# Fitting a nanobody to an acidic patch on carbonic anhydrase

How do you grip a surface crowded with carboxylates? They are comfortable in water, and a binder that covers them must compensate for the water it displaces. This site on a carbonic anhydrase from a Gammaproteobacteria bacterium poses that problem, with aspartates and glutamates scattered among nonpolar residues on helices and loops.

The target sequence: MNDSDSPGQNAVEALLQGVRSFREREYGEPGALMPNLSSGQQPGVMMIACADSRVDPALIFGARPGDLLVVRVVANLAPPPDTDSLDSGVMSAVELGLKTLGIPHLIVCGHSGCAGVRTALDEALHDVVPEDYCLHEWTTVAVPACEEVIAAHGELSADKLARHAEQRSILKSLENLRAHPWLQDLETSGKLTLHGWWFDIATGDLWIADPETGDFVSV

The starting nanobody: QVQLQESGGGSVQPGGSLTLSCAASGYLSRYYGRGWFRQAPGKENEGVAAISRLGLYITYADSVKGRFTISRDNAKDTVYLRMNSLKPEDTAIYYCASLRNADLDTGRVRYWGQGTQVTVSS

Predicted complex (target, then binder):
């Protein structure tokens, strides 16, 4: 046995053990959930969340298989219309959830300490951007929110400014979603409700955007 | 997608002036740098002037320094190229371009306009 295995190798092997445990736990009981879901899904909620390893929606919200349709992307961003094909994965998931499955709730769920939002904030503060095509093209979606935050709170420390940018970016993603006419039609007809959530990794508290004011309030 | 529309081209005498405009549209259009590139008959496409997203960095080709001025009005999402002391060698199709930084490299262009003709005849 080679005792010098890398931490990455051990992490992969732990995932293989995890799937065996999951099968024993979730398939071994009469009336088990997973076999009963094999014919399809009908989640009540769709969520756009960050790829950040600390904020898995199923874990944070105690969701079981079938409860959430989830897409995870850097900085939990939803792009506006007329954006290049780099955004097609997020909008494909949104169309599946809202048009095909008819899910009545869509949540954009952000979090504290978001590296993708910090990237956009740095872009908003500096007039030169890195040439990493995919990352900086994607994080440009958050730059308008970062500029609004800088204009409103320009004397705050970088850490405090980042918190405002994280929350304002969620609202900008909701605005971008509403800029798709078919999605706005679902909302105005009462078939869809949009939500903005922000999870504080340091405290475990969830903050929810007030739909009229846009202010985030702790639950 | 960013869409770019040039205007202001035309014919002038040597020593004359023209101002080109480039109006952009698209949800994220104003968050890009802009540039002007030109192609004279029989010549390669070349960068003329570029301006960064906020306007803090501006680059000019050596051949136009002191004669051309690039500026932008982000409220109108429009970039301008004021061309003074025009010479016959400035005759070209001028293209507005959208790019990330104030750069004269055609390989960095994300979106091109349709082009507008500038003719300087003696």
């Amino acid at each position: 046995m080679n005792d010098s295995d890398s931490p990455g190798q051990n992490a992969v092997e732990a995932l293989l053990q995890g799937v065996r445990s999951f099968r024993e736990r979730e398939y071994g009981e009469p009336g088990a959930l997973m076999p009963n879901l094999s014919s399809g899904q009908q989640p009540g909620v769709m969520m756009i969340a960050c790829a950040d390893s600390r904020v898995d929606p199923a874990l944070i919200f105690g969701a079981r298989p079938g409860d959430l349709l989830v897409v995870r992307v850097v900085a939990n961003l939803a792009p506006p219309p007329d954006t290049d094909s780099l955004d097609s994965g997020v909008m494909s998931a949104v169309e599946l959830g809202l048009k095909t499955l008819g899910i009545p709730h869509l949540i954009v769920c952000g979090h504290s300490g978001c590296a993708g939002v910090r990237t956009a904030l740095d872009e908003a503060l500096h007039d030169v951007v890195p040439e990493d095509y995919c990352l900086h093209e994607w994080t440009t979606v958050a730059v308008p929110a970062c500029e609004e935050v800088i204009a409103a709170h320009g004397e705050l420390s970088a850490d405090k400014l980042a918190r405002h940018a994280e929350q304002r970016s969620i609202l900008k993603s909701l605005e971008n979603l509403r800029a798709h006419p078919w999605l706005q039609d679902l909302e105005t007809s009462g078939k869809l409700t949009l939500h903005g959530w922000w999870f504080d990794i340091a405290t475990g508290d969830l903050w929810i955007a007030d739909p009229e004011t846009g202010d985030f309030v702790s639950v | 997608q960013v869409q770019l529309q040039e205007s202001g081209g035309g014919s002038v005498q040597p020593g004359g002036s023209l101002t080109l405009s480039c109006a952009a549209s698209g949800y994220l259009s104003r968050y890009y740098g802009r540039g002007w590139f030109r192609q004279a008959p029989g010549k390669e496409n070349e960068g003329v002037a570029a301006i960064s997203r906020l306007g803090l960095y501006i680059t000019y080709a050596d051949s136009v320094k002191g004669r051309f001025t690039i500026s932008r009005d982000n409220a109108k999402d429009t970039v301008y190229l004021r061309m003074n002391s025009l010479k016959p060698e400035d005759t070209a199709i001028y293209y507005c371009a959208s790019l990330r930084n104030a750069d004269l490299d055609t390989g960095r262009v994300r979106y091109w306009g349709q082009g507008t003709q500038v003719t300087v005849s003696s």

All structures and binding outcomes here are computed, not measured. Residues are numbered sequentially along each chain, without an antibody numbering scheme. Each round tests a replacement against the reference, meaning the best design so far.

## Round 1: p.Asn101Ile

Were the binder to take on p.Asn101Ile, the predicted result would be a large loss of binding. In the reference, this CDR3 asparagine touches target Val128 and hydrogen-bonds to Glu131 and the Val129 backbone. The variant cannot be placed reliably, perhaps because isoleucine's side chain offers no hydrogen bonds.

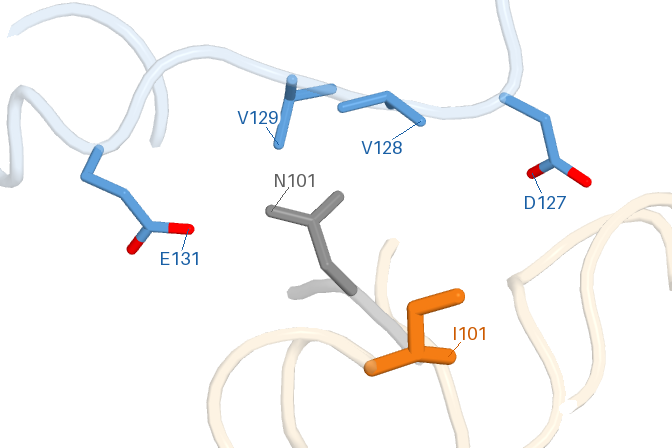
The p.Asn101Ile variant overlaid on the reference pose, with the old side chain gray, the new orange, and target Asp127, Val128, Val129 and Glu131 blue. These views use one predicted model apiece and draw its polar contacts as dashes; the description keeps to bonds found in a majority of the models.

## Round 2: p.Arg100Lys

For p.Arg100Lys, computed binding falls below the reference. The CDR3 arginine forms salt bridges with target Glu123 and Glu137 and a hydrogen bond with Thr140. Lysine loses these, though it still touches target Val129 and His136 and adds Tyr133. Positive charge alone apparently cannot sustain that network.

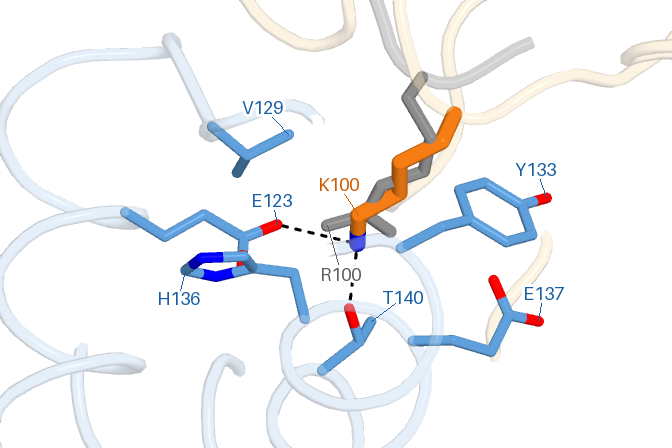
Binder p.Arg100Lys among target Glu123, Val129, Tyr133, His136, Glu137 and Thr140.

## Round 3: p.Leu28Asp

The p.Leu28Asp variant is expected to bind far worse. This CDR1 leucine rests against target Pro80 and Val141, both nonpolar. Aspartate yields no trustworthy pose, plausibly because its short, charged side chain lacks leucine's hydrophobic reach.

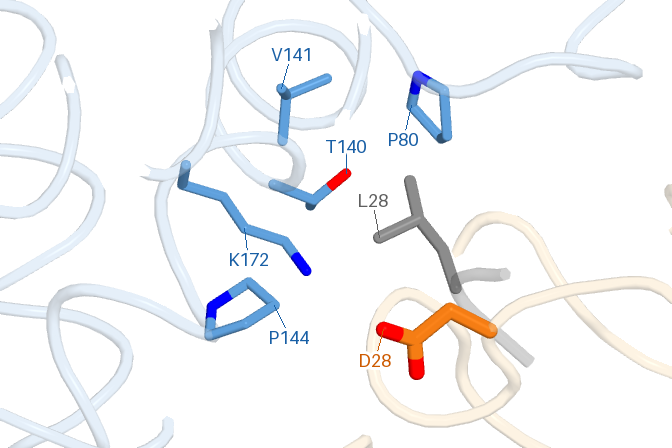
Binder p.Leu28Asp near target Pro80, Thr140, Val141 and Pro144.

## Round 4: p.Tyr57Phe

Adopting p.Tyr57Phe would weaken predicted binding. Either ring at this CDR2 position lies against target Asp127 and Val128, so local contacts do not explain the hydroxyl's value. Elsewhere, binder Arg53 loses its hydrogen bond to the target's His126 backbone, and binder Asn101 leaves target Val128.

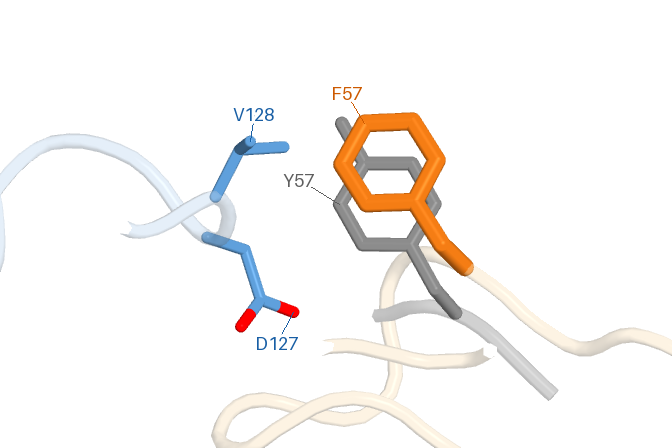
Binder p.Tyr57Phe beside target Asp127 and Val128.

## Round 5: p.Tyr31Met

Modelled binding for p.Tyr31Met shows a loss relative to the reference. The CDR1 tyrosine covers Val143, Pro144 and Glu147 on a helical stretch of the target. Methionine trades Glu147 for Thr140, and neighbouring contacts rearrange. A flexible chain may cover this surface less well than a broad ring.

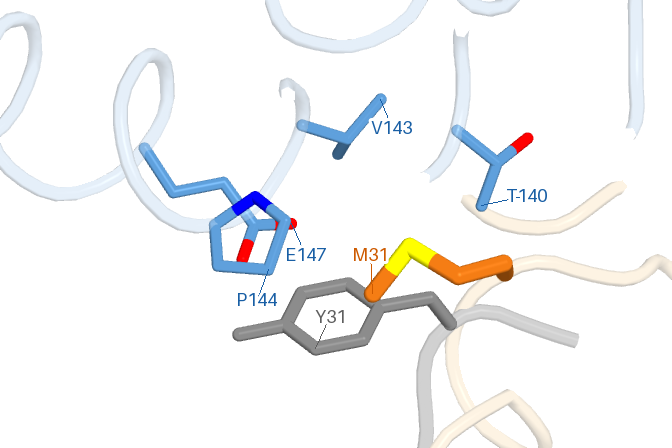
Binder p.Tyr31Met with target Thr140, Val143, Pro144 and Glu147.

## Round 6: p.Arg108Lys

The p.Arg108Lys variant is predicted to bind about equally, and is not kept. The CDR3 arginine makes a salt bridge with target Glu131, which lysine only grazes. That bridge may contribute little overall, as often happens when water competes for both charges.

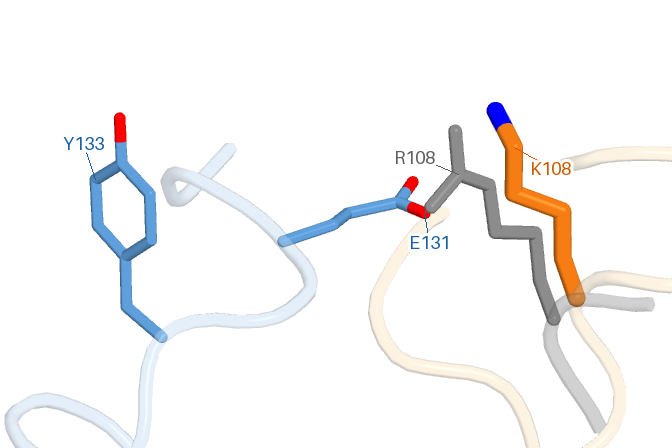
Binder p.Arg108Lys near target Glu131 and Tyr133.

## Round 7: p.Leu28Val

With p.Leu28Val, predicted binding would drop sharply. Valine is nonpolar like leucine, yet the model finds no convincing placement for the variant. Being shorter and branched nearer the backbone, it may fail to span target Pro80 and Val141. Alongside the aspartate result, this suggests that length and shape matter.

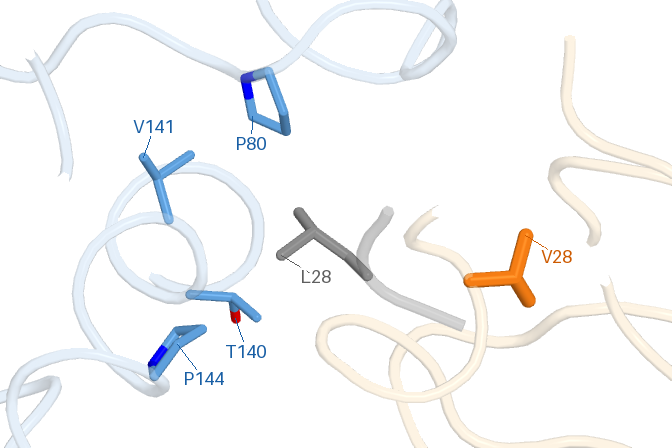
Binder p.Leu28Val near target Pro80, Thr140, Val141 and Pro144.

## Round 8: p.Ser52Val

For p.Ser52Val, computed binding lands far below the reference. This CDR2 serine hydrogen-bonds to target Asp127, as does the backbone of binder residues 54 to 56. The variant's pose is uncertain, but valine removes the hydroxyl and may crowd this polar cradle.

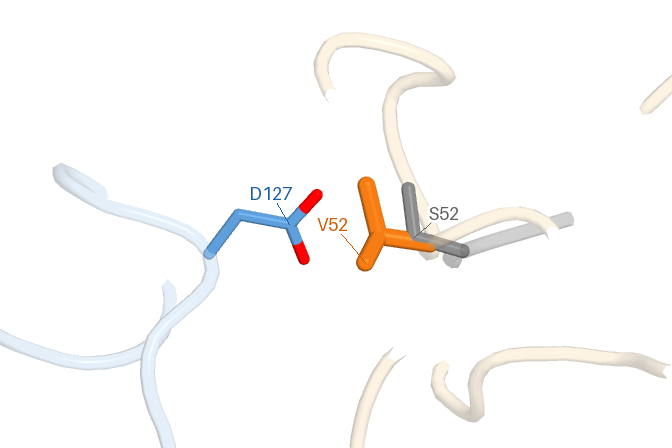
Binder p.Ser52Val beside target Asp127.

## Round 9: p.Leu56Lys

The p.Leu56Lys variant is expected to bind better, and becomes the reference. Like leucine, lysine at this CDR2 position touches target Asp127 and bonds to it through the backbone. Its charge may suit the acidic surroundings, although it forms no salt bridge.

The pose also shifts. Binder Tyr27 gains target Thr83 while leaving Pro81 and Ala179, binder Leu28 meets target Glu137, and the backbone of binder Tyr31 bonds to target His136. Binder Gln1 releases target Asp82. The gain cannot be traced to any single contact.

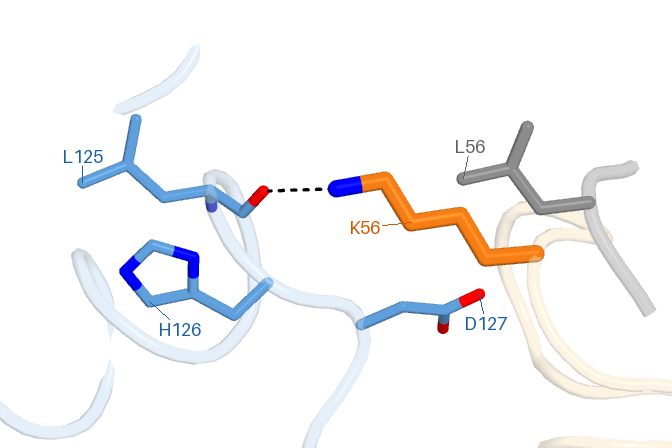
Binder p.Leu56Lys with target Leu125, His126 and Asp127.

## Round 10: p.Val109Ala

Were the binder to carry p.Val109Ala, predicted binding would hardly change. The CDR3 valine has no consistent target contact, and alanine merely brushes target Tyr133, so the position seems peripheral. Binder Arg53 loses a salt bridge to target Glu123 without evident cost. Valine stays.

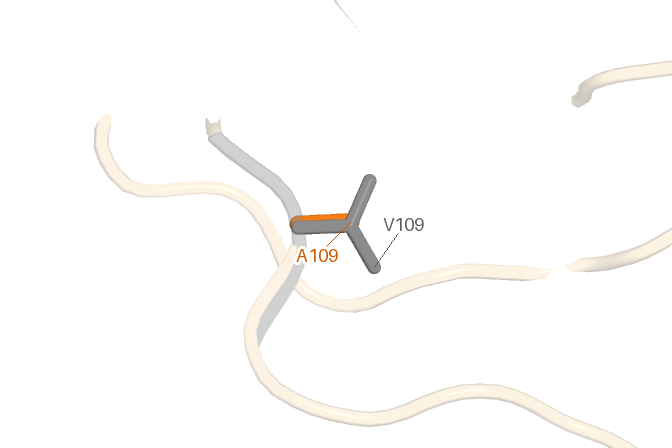
Binder p.Val109Ala, with no target residue close enough to draw.

## Round 11: p.Tyr31Asn

Modelled binding for p.Tyr31Asn shows a large loss against the reference. In the shifted pose, tyrosine lies on target Thr140 and Val143 while its backbone bonds to His136. Asparagine gives no dependable pose. Small and polar, it presumably replaces even less of the ring's packing than methionine does.

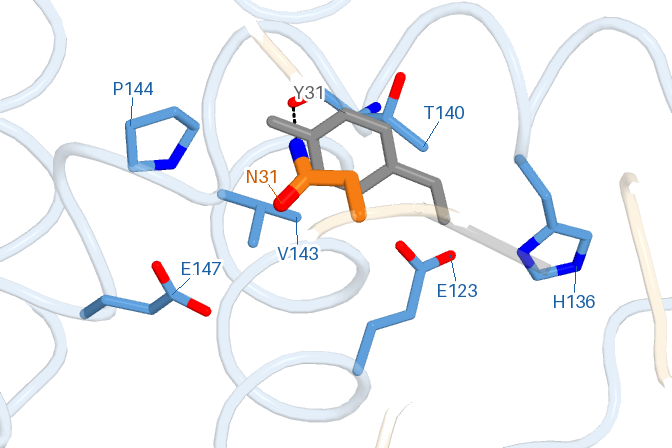
Binder p.Tyr31Asn near target His136, Thr140, Val143 and Pro144.

## Round 12: p.Tyr32Asn

The p.Tyr32Asn variant is predicted to bind much worse. This CDR1 tyrosine presses against target His136 and Glu137 and hydrogen-bonds to the latter. The variant's placement is unresolved. Asparagine can donate hydrogen bonds too, but probably lacks the necessary reach and surface.

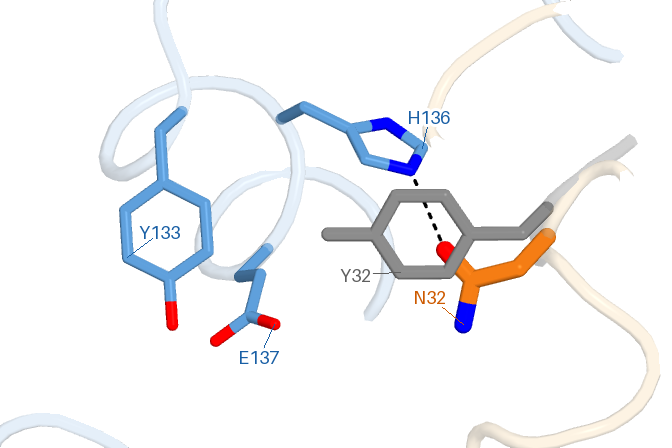
Binder p.Tyr32Asn with target Tyr133, His136 and Glu137.

## Round 13: p.Tyr32Ala

Taking on p.Tyr32Ala would bring a steep loss of predicted binding. Alanine offers neither a ring for target His136 nor a hydroxyl for Glu137, and no reliable complex emerges. Since small polar and nonpolar residues both fare badly, losing tyrosine itself is the likely cause.

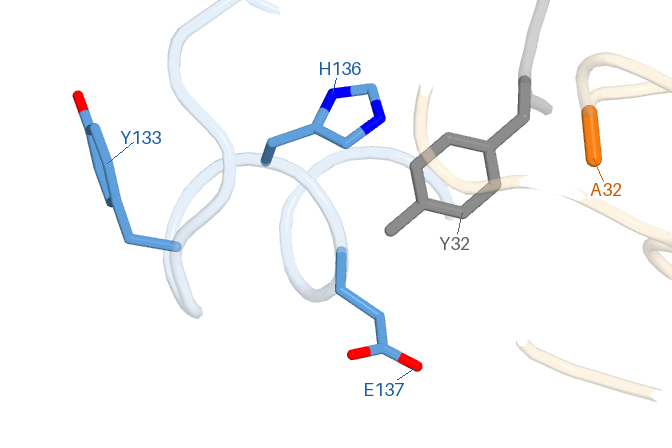
Binder p.Tyr32Ala with target Tyr133, His136 and Glu137.

## Round 14: p.Leu54Asn

For p.Leu54Asn, computed binding is far weaker than the reference. This CDR2 leucine leans on target Asp127 and bonds to it through the backbone. Asparagine could in principle keep that bond, yet the model cannot settle on a pose. Leucine may help shield or shape the cradle.

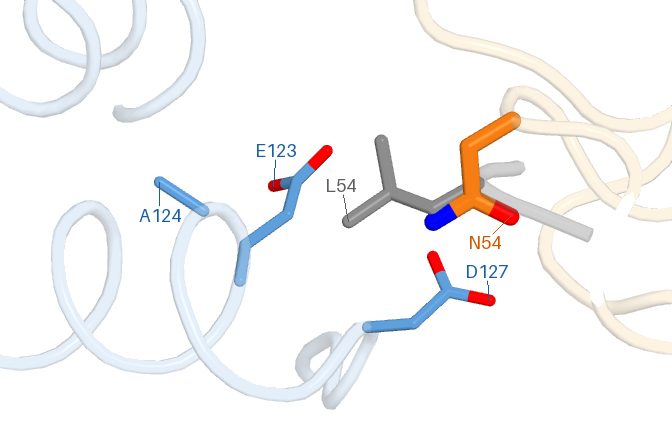
Binder p.Leu54Asn near target Glu123, Ala124 and Asp127.

## Round 15: p.Tyr27Val

The p.Tyr27Val variant is expected to bind worse. The CDR1 tyrosine spans target Pro80, Thr83 and Leu86, whereas valine reaches only Pro80. Its neighbours rearrange, with binder Tyr31 losing its backbone bond to target His136. The ring's bulk may help position the whole loop.

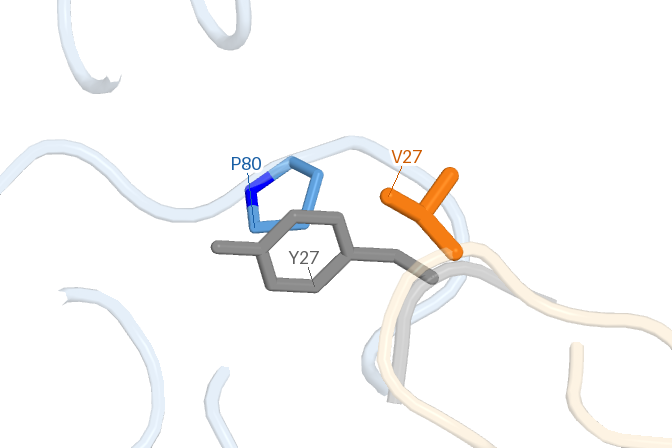
Binder p.Tyr27Val beside target Pro80, with the old binder overlaid on the new pose.

## Round 16: p.Arg110Lys

Introducing p.Arg110Lys would reduce predicted binding. The CDR3 arginine rests on target Tyr133 and forms a salt bridge with Glu137. Lysine scarcely reaches that glutamate, and the pose moves. Arginine's longer side chain and flat guanidinium group seem better suited to serving both partners.

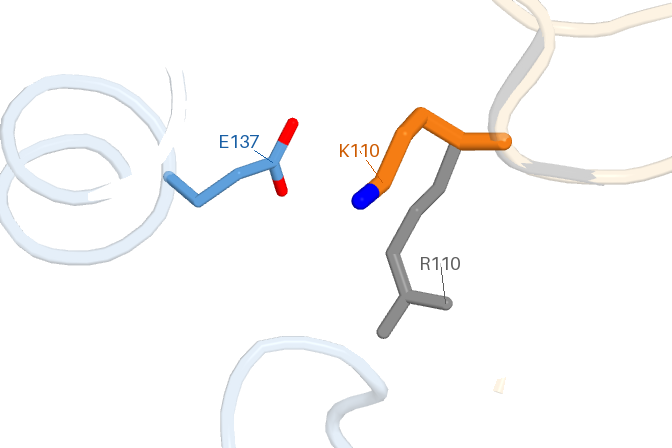
Binder p.Arg110Lys beside target Glu137, with the old binder overlaid on the new pose.

## Round 17: p.Arg100Pro

Modelled binding for p.Arg100Pro shows a gain over the reference, and the replacement is kept. By now the arginine lacks the salt bridges seen in round 2, instead touching target Val129 and Glu131 and bonding to the latter's backbone.

Proline retains only the packing against target Glu131, but neighbouring binder Asn101 regains hydrogen bonds to target Glu131 and the Val129 backbone. Proline restricts backbone rotation, so it may hold CDR3 in a useful shape, something flexible lysine would not do.

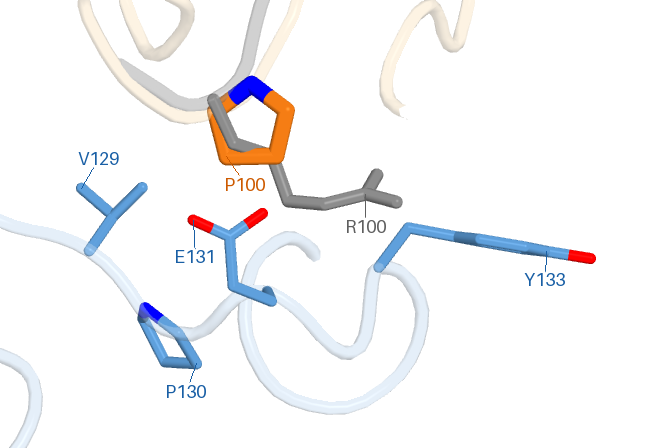
Binder p.Arg100Pro with target Val129, Pro130, Glu131 and Tyr133.

## What this target wants

The best design combines p.Leu56Lys and p.Arg100Pro. It is predicted to bind far better than the starting nanobody, with moderate confidence in the modelled interface.

Its sequence: QVQLQESGGGSVQPGGSLTLSCAASGYLSRYYGRGWFRQAPGKENEGVAAISRLGKYITYADSVKGRFTISRDNAKDTVYLRMNSLKPEDTAIYYCASLPNADLDTGRVRYWGQGTQVTVSS

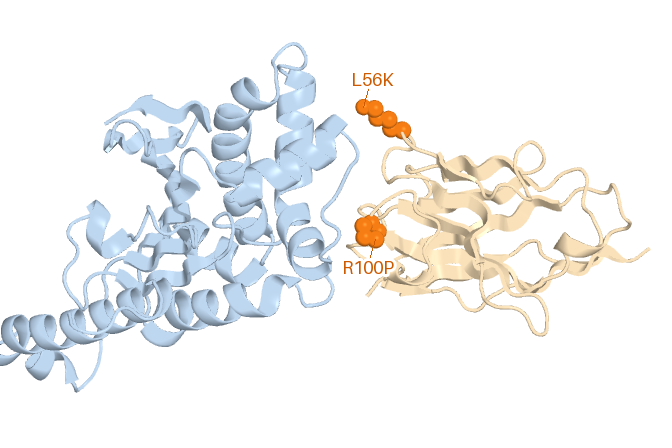
The final complex, with the target pale blue, the binder pale orange, and the p.Leu56Lys and p.Arg100Pro side chains as orange spheres.

The predictions favor well-placed hydrogen bond donors around the target's carboxylates. Binder Ser52 and the backbone of residues 54 to 56 cradle target Asp127, and binder Asn101 engages target Val129 and Glu131. Binder Tyr32, Arg110 and the untested Tyr111 converge on target Glu137.

Around those bonds, they favor substantial packing from the binder's tyrosines at 27, 31, 32 and 57 and its leucines at 28 and 54, with lysine at 56 and, in that background, proline at 100. Binder positions 108 and 109 tolerate the conservative replacements tried.

They argue against shrinking the packing residues, exchanging the binder's Ser52 or Asn101 for branched hydrophobic residues, or assuming that lysine can stand in for arginine. Even on this acidic surface, reach and loop shape appear to matter at least as much as charge.